Scientist: The target is a NUDIX domain-containing protein from Pseudomonadota: MKLIIELGRRIQNLGRRAVRAKTVGVRALVFDSDNRVLLVKHTYREGWHTPGGAVNNGETPIDAVRREVLEETGVTLDDNIDLFAVYLNKWRNLDDFPILYVAKNQEGDVATNDRYEIAEVGWFLLDSLPEDTTQKTRRRIEEYLGNQAVSNTW

The starting minibinder is: PTPEQLKAKLEMLQILAVLQPLVKKAAGEAMDELIKEAAQESGHLKKHRKQARKEFLEGIDEEFEAAMQQVINAN

Co-folded model of the target and the binder:
């Protein structure tokens, strides 16, 4: 009986760690010289979002963002890329840390090599964003443009 | 060890053997729901929660193995 109670406590601890593990992701605001932003629409969720993804083991965040943008959109980022901010994204009491990069004066025809997860890719004029562009995406654009203070939260 | 002590050990090992797959099934299903919801938030959260599921289930196996060994070694 005491063994079962202690085993139960150890398993609960494992479960708590499994749902509370901190995560890191990368995102990019990618602009061309014509005041357009590069957005993606996923097959598994609604709305237009910034491109991005996970940081692989042994990969720097900036290498991860270059890889994810290329994979999701077909755009190869040049050296005109800067770290913008790191945020806390609290989702269901999980700590997630998106790292946002800004890449300016980029170019390239869009195509995805990740057709399983990416339904559409596009360049959009900042004054004509798709109606279903998510509020989080709009907020990041406004923060970059200086129309809102940069938040500590995603 | 007395015959009664050996019987108690065997019964506890049988209980652990029945519980392990049930606990893993419940844990896996709970993590599957979290993975489904994480995918709505982002692809990288989905990927991280799938890895966390794998590690959670492996940890459960490790805890059951340790508990079984503790029963075997007890007097």
């Amino acid at each position: 009986m005491k063994l079962i109670i202690e085993l139960g406590r150890r398993i609960q601890n494992l479960g708590r760690r499994a749902v509370r593990a901190k995560t890191v992701g990368v995102r990019a605001l990618v602009f061309d010289s014509d005041n357009r932003v590069l957005l993606v629409k996923h097959t598994y969720r609604e709305g237009w979002h910034t491109p991005g993804g996970a940081v692989n083991n042994g990969e720097t965040p900036i290498d991860a963002v270059r890889r994810e943008v290329l994979e999701e959109t077909g755009v190869t980022l040049d050296d005109n890329i800067d770290l913008f901010a790191v945020y806390l994204n609290k989702w269901r009491n999980l700590d997630d840390f998106p790292i946002l990069y800004v890449a300016k004066n980029q170019e390239g025809d869009v195509a995805t090599n990740d057709r399983y997860e990416i339904a559409e890719v596009g360049w959009f004029l900042l004054d004509s964003l798709p109606e279903d562009t998510t509020q989080k995406t709009r907020r990041r654009i406004e923060e970059y443009l200086g129309n809102q203070a940069v938040s500590n939260t995603w | 060890p007395t015959p009664e002590q050996l019987k108690a050990k065997l019964e506890m090992l049988q209980i652990l053997a029945v519980l392990q797959p049930l606990v893993k099934k419940a844990a896996g299903e709970a993590m599957d729901e979290l993975i489904k919801e994480a995918a709505q938030e982002s692809g990288h959260l989905k990927k991280h929660r799938k890895q966390a599921r794998k590690e959670f289930l492996e940890g459960i196996d490790e805890e059951f193995e340790a508990a079984m060994q503790q029963v075997i070694n007890a007097n």

Colleague: Every structure and effect we discuss comes from a model's assessment of the interface, not from measurement.

Scientist: Is the binder mutation A52L good or bad for binding?

Colleague: Bad, the prediction says. Both side chains rest on target A18 from the binder's second helix, but binder L34 loses target V19 and W91, and binder K47 loses its hydrogen bond to target N56. The bulkier leucine may shift how the helices sit.

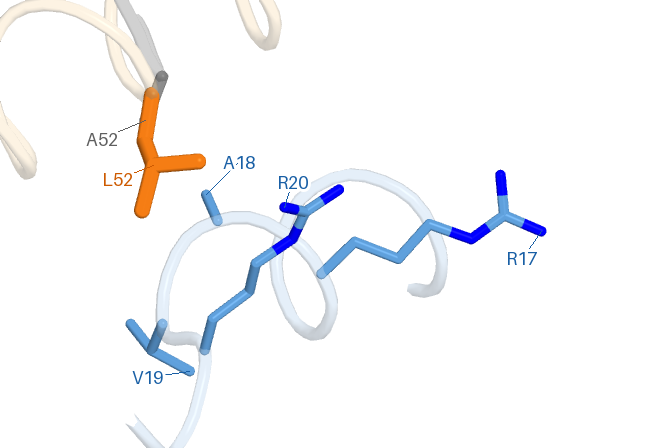
A52L, with the old side chain gray, the new one orange, and target R17, A18, V19 and R20 blue. In every panel, a dashed line is a polar contact in that particular model; some don't hold up in repeat predictions, and the text doesn't count them.

Scientist: Does G59S reduce the binder's affinity?

Colleague: No, predicted affinity stays about the same. Serine settles against target L14, which glycine only grazes, but the added contact brings no clear benefit.

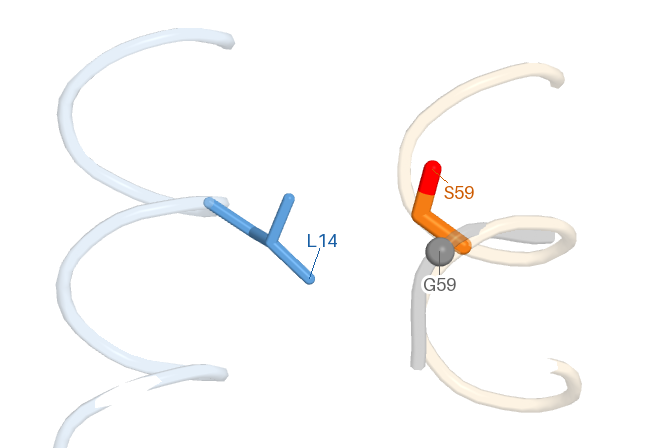
G59S beside target L14.

Scientist: Is binding preserved, improved or reduced following E41N?

Colleague: Preserved, in the model. This first-helix residue gives up a salt bridge to target K136 but keeps its hydrogen bonds to target R45 and N89 and its contact with W91. The charge seems dispensable.

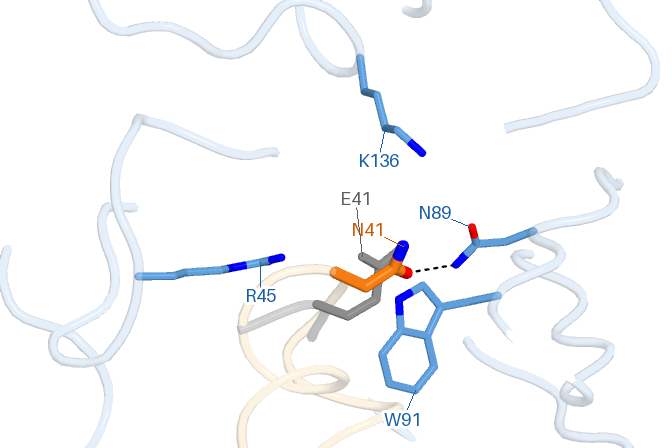
E41N with target R45, N89, W91 and K136.

Scientist: Does M12Q cost us anything?

Colleague: No, predicted binding holds. Methionine lies against target L3 and I4, while the polar glutamine finds no lasting partner, so this hydrophobic contact probably contributes little.

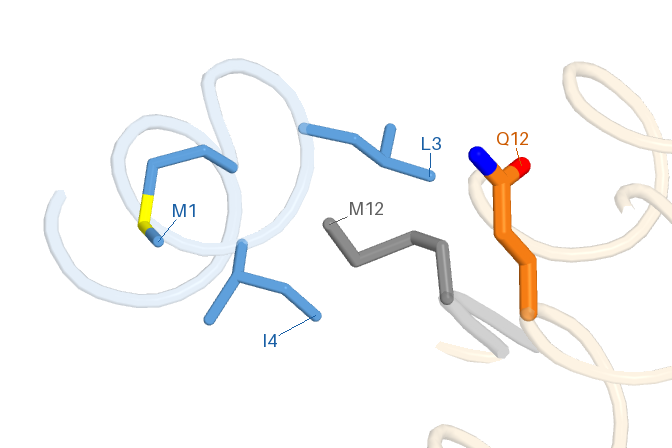
M12Q near target M1, L3 and I4.

Scientist: Good or bad for binding: L45M?

Colleague: Neither, by prediction. Early in the second helix, leucine touches target T23 and D96. The flexible methionine keeps D96 and exchanges T23 for W91, apparently an even trade.

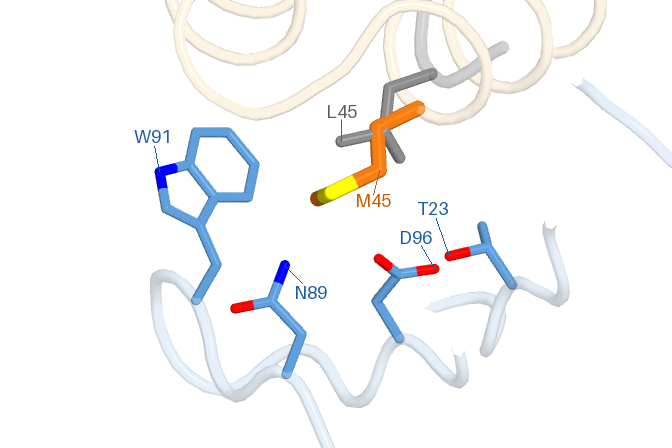
L45M among target T23, N89, W91 and D96.

Scientist: Does A38K lower affinity?

Colleague: Yes, it lowers predicted affinity. Lysine still meets target W91, but hydrogen bonds to target Y44, N89 and N56 disappear elsewhere, while others form to R27 and V19. A long, charged side chain may fit here only by displacing its neighbours.

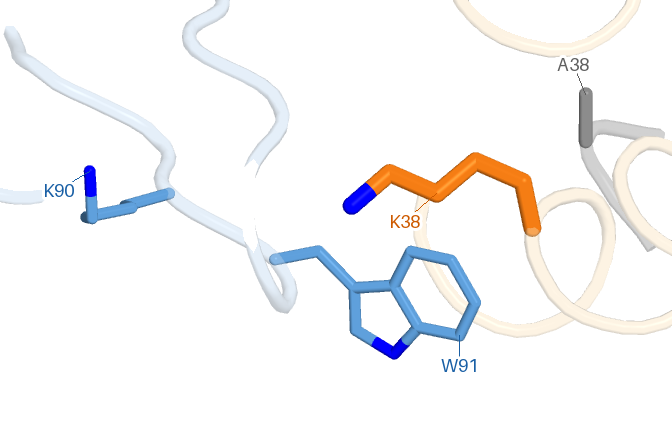
A38K beside target K90 and W91.

Scientist: How does binding fare after F64V?

Colleague: It is predicted to be preserved. The smaller valine keeps target L7 and lets go of I11, which suggests that this part of the target helix doesn't require an aromatic ring.

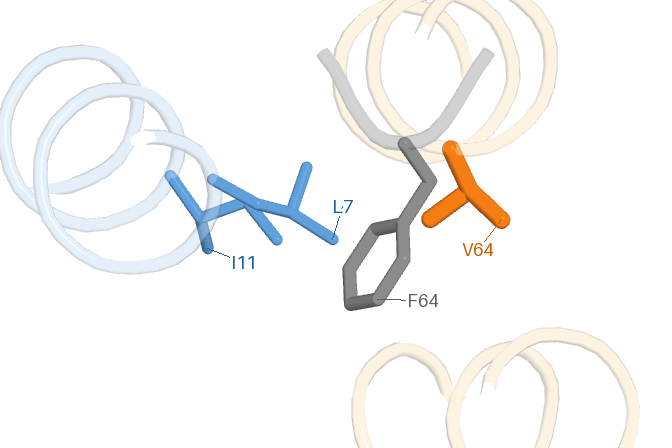
F64V with target L7 and I11.

Scientist: Is there a cost to A39S?

Colleague: None is expected. Serine sits against target Y44 as alanine does, so a small polar group seems tolerated. The starting design is still the parent.

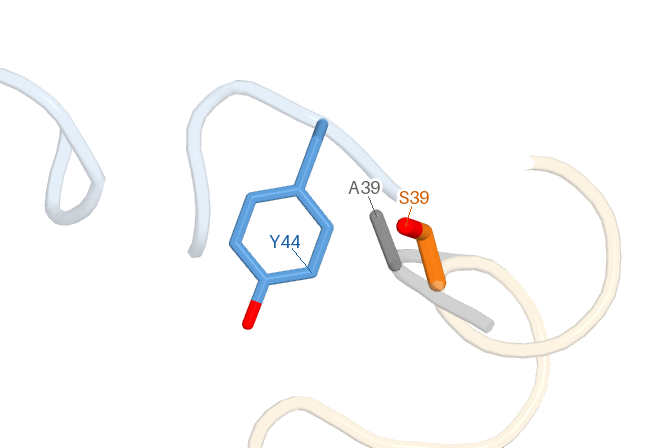
A39S beside target Y44.

Scientist: Is L45I good or bad for binding?

Colleague: Good, in the prediction, and this variant becomes the parent. Isoleucine keeps target D96 and swaps T23 for W91. Methionine makes the same swap without a gain, so the partners alone don't explain it. Perhaps isoleucine's branch near the backbone gives a closer fit.

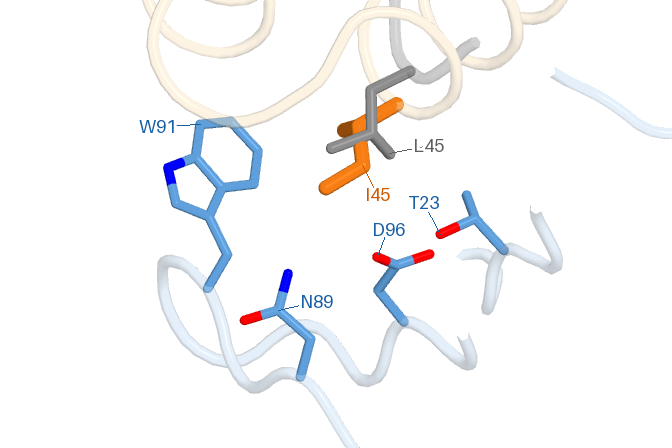
L45I among target T23, N89, W91 and D96.

Scientist: Does I45R reduce the new parent's affinity?

Colleague: Yes, modelled affinity falls. Arginine retains target W91 and D96 and even adds a hydrogen bond to the backbone of target N89. That may not repay the cost of confining a long, charged side chain, and isoleucine stays.

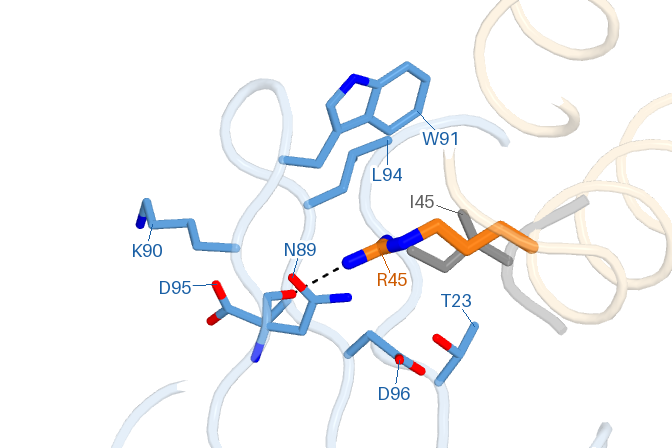
I45R with target N89, W91, L94 and D96.

Scientist: Is binding preserved, improved or reduced with K47I?

Colleague: Reduced, as computed. Lysine lies on target A54 and hydrogen-bonds to N56, whereas isoleucine only brushes A54. Losing those contacts seems to outweigh any relief from removing a positive charge near target R67.

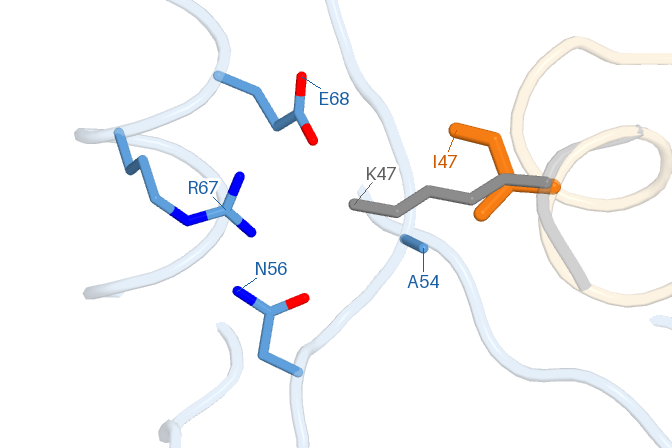
K47I near target A54, N56, R67 and E68.

Scientist: Do we lose any binding with F56W?

Colleague: No, it holds in the model. Both rings cover target L14, G15 and A18. Tryptophan also donates a hydrogen bond to the backbone of target I11, with no evident advantage, so the parent keeps phenylalanine.

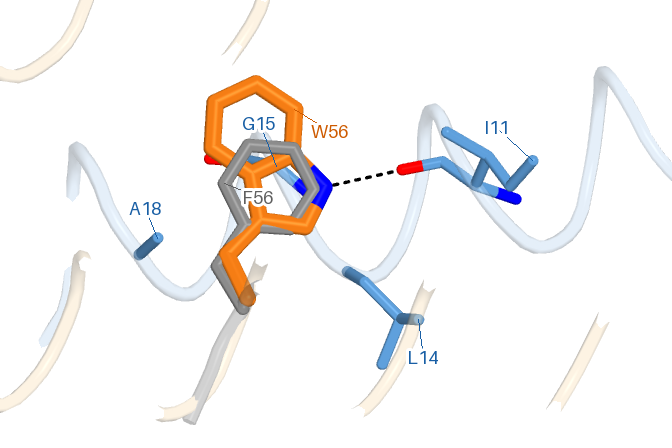
F56W with target I11, L14, G15 and A18.

Scientist: Good or bad: G43P?

Colleague: Good for predicted binding, and it joins L45I in the parent. Glycine hardly reaches target Y44 and R45, while proline nestles against H42 and R45. Binder I45 also gains target L94, though binder L34 loses V19 and W91, among other shifts. Proline restricts the backbone and often suits the start of a helix, so it may steady the second helix as well as add contact.

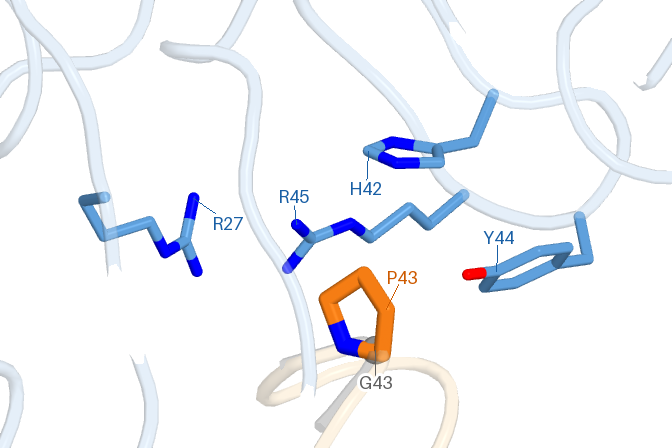
G43P with target R27, H42, Y44 and R45.

Scientist: Does going back to leucine, I45L, reduce affinity?

Colleague: Yes, predicted affinity drops, so isoleucine remains. Leucine keeps target W91 and D96 but touches T23 in place of L94. This again suggests that side-chain shape matters more than simply reaching W91.

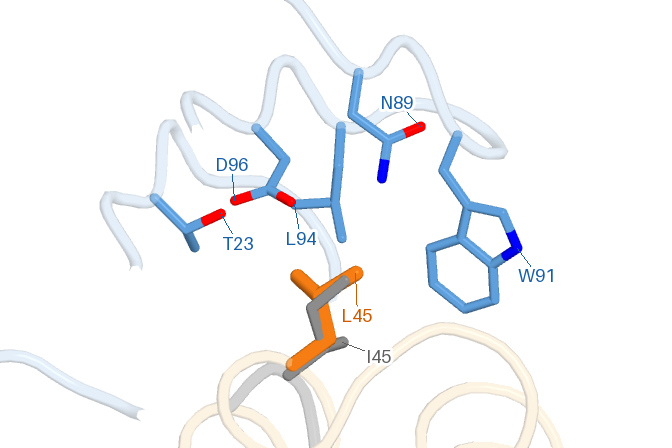
I45L among target T23, W91, L94 and D96.

Scientist: What happens to binding after R49M?

Colleague: It is predicted to improve greatly, and the mutation is carried forward. Both side chains lean on target W91 from the second helix. Binder L34 gains target R92 and binder H48 gains target A21, while binder M31 and A52 leave target A18 and the hydrogen bond to target N56 goes. Those exchanges don't obviously explain so large a gain. An uncharged, hydrophobic side chain may better suit the surface around target W91, V19 and L94.

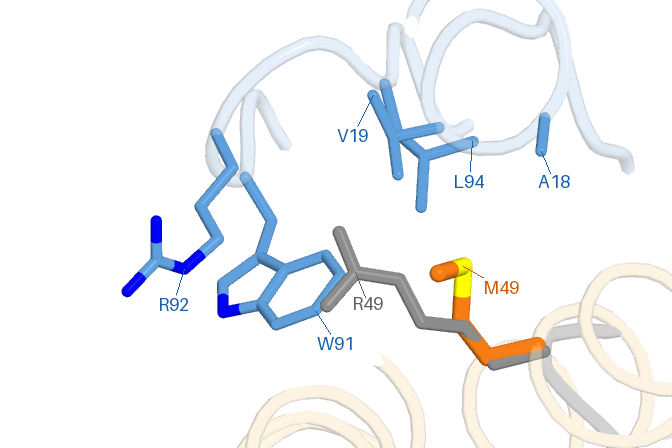
R49M with target A18, V19, W91, R92 and L94.

Scientist: Does E37D cost us anything?

Colleague: No, computed binding holds. The shorter acid still reaches from the first helix to form the salt bridge with target R92.

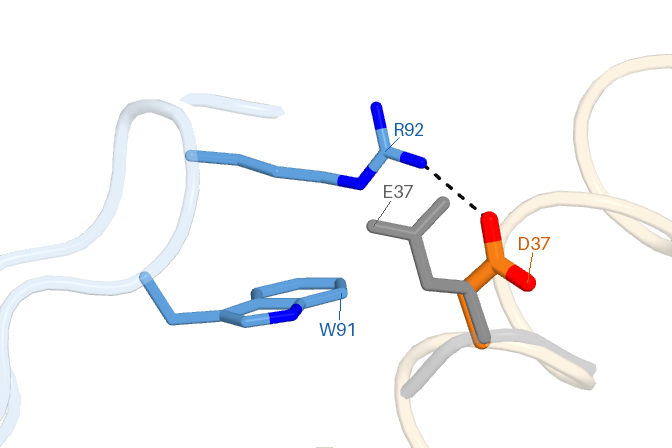
E37D beside target W91 and R92.

Scientist: Is E41D good or bad for binding?

Colleague: Neither, according to the model. Aspartate keeps target R45, N89 and W91, but loses the K136 salt bridge and sits near the like charge of target D96. Binder K47 regains its hydrogen bond to target N56, which may compensate.

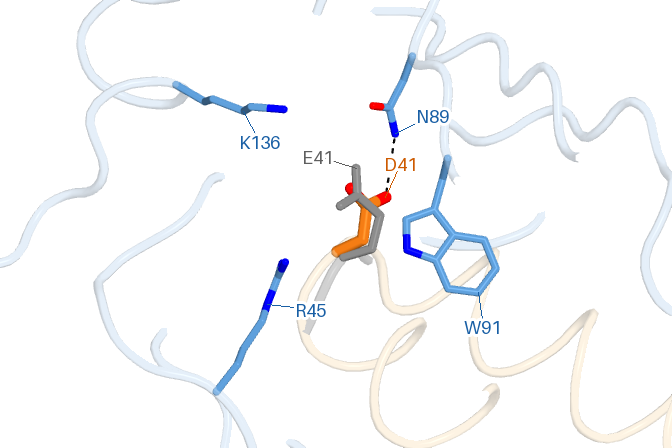
E41D with target R45, N89, W91 and K136.

Scientist: Does E37Q weaken affinity?

Colleague: No, predicted affinity is about level, and the parent is unchanged. Glutamine replaces the salt bridge to target R92 with a hydrogen bond and touches W91, while binder K47 again bonds to target N56. A neutral polar partner for R92 appears sufficient.

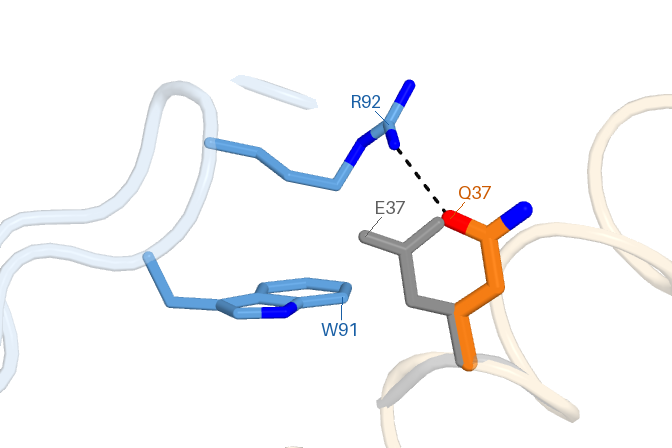
E37Q beside target W91 and R92.

Scientist: Which design is best overall?

Colleague: L45I+G43P+R49M, which has a confidently modelled interface and is predicted to bind far better than the start. Its sequence is: PTPEQLKAKLEMLQILAVLQPLVKKAAGEAMDELIKEAAQESPHIKKHMKQARKEFLEGIDEEFEAAMQQVINAN

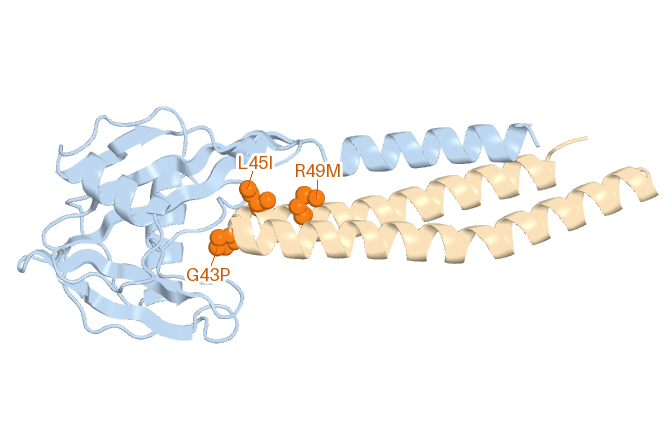
The final complex, with the target pale blue, the binder pale orange, and the side chains of L45I+G43P+R49M as orange spheres.

Scientist: So what does this target want from a binder?

Colleague: The predictions favor nonpolar side chains around target W91: methionine at binder position 49, isoleucine at 45 and a small alanine at 38. They also favor proline at 43, against target H42 and R45.

Around these, binder Q40, E41 and H44 hydrogen-bond to target Y44, N89 and D96 respectively, and binder F56, I60 and F64 line the target's N-terminal helix. Q40, H44 and I60 are never mutated, so their importance is untested. Binder positions 37 and 41 accept an acid or an amide, 56 accepts either aromatic ring tried, and 12, 39, 59 and 64 tolerate their substitutions.

The predictions disfavor long, positive side chains at binder positions 38, 45 and 49, leucine at 45 or 52, and isoleucine in place of K47. An extra hydrogen bond is no guarantee of better predicted binding here, where the gains seem to come from nonpolar side chains of a fitting shape.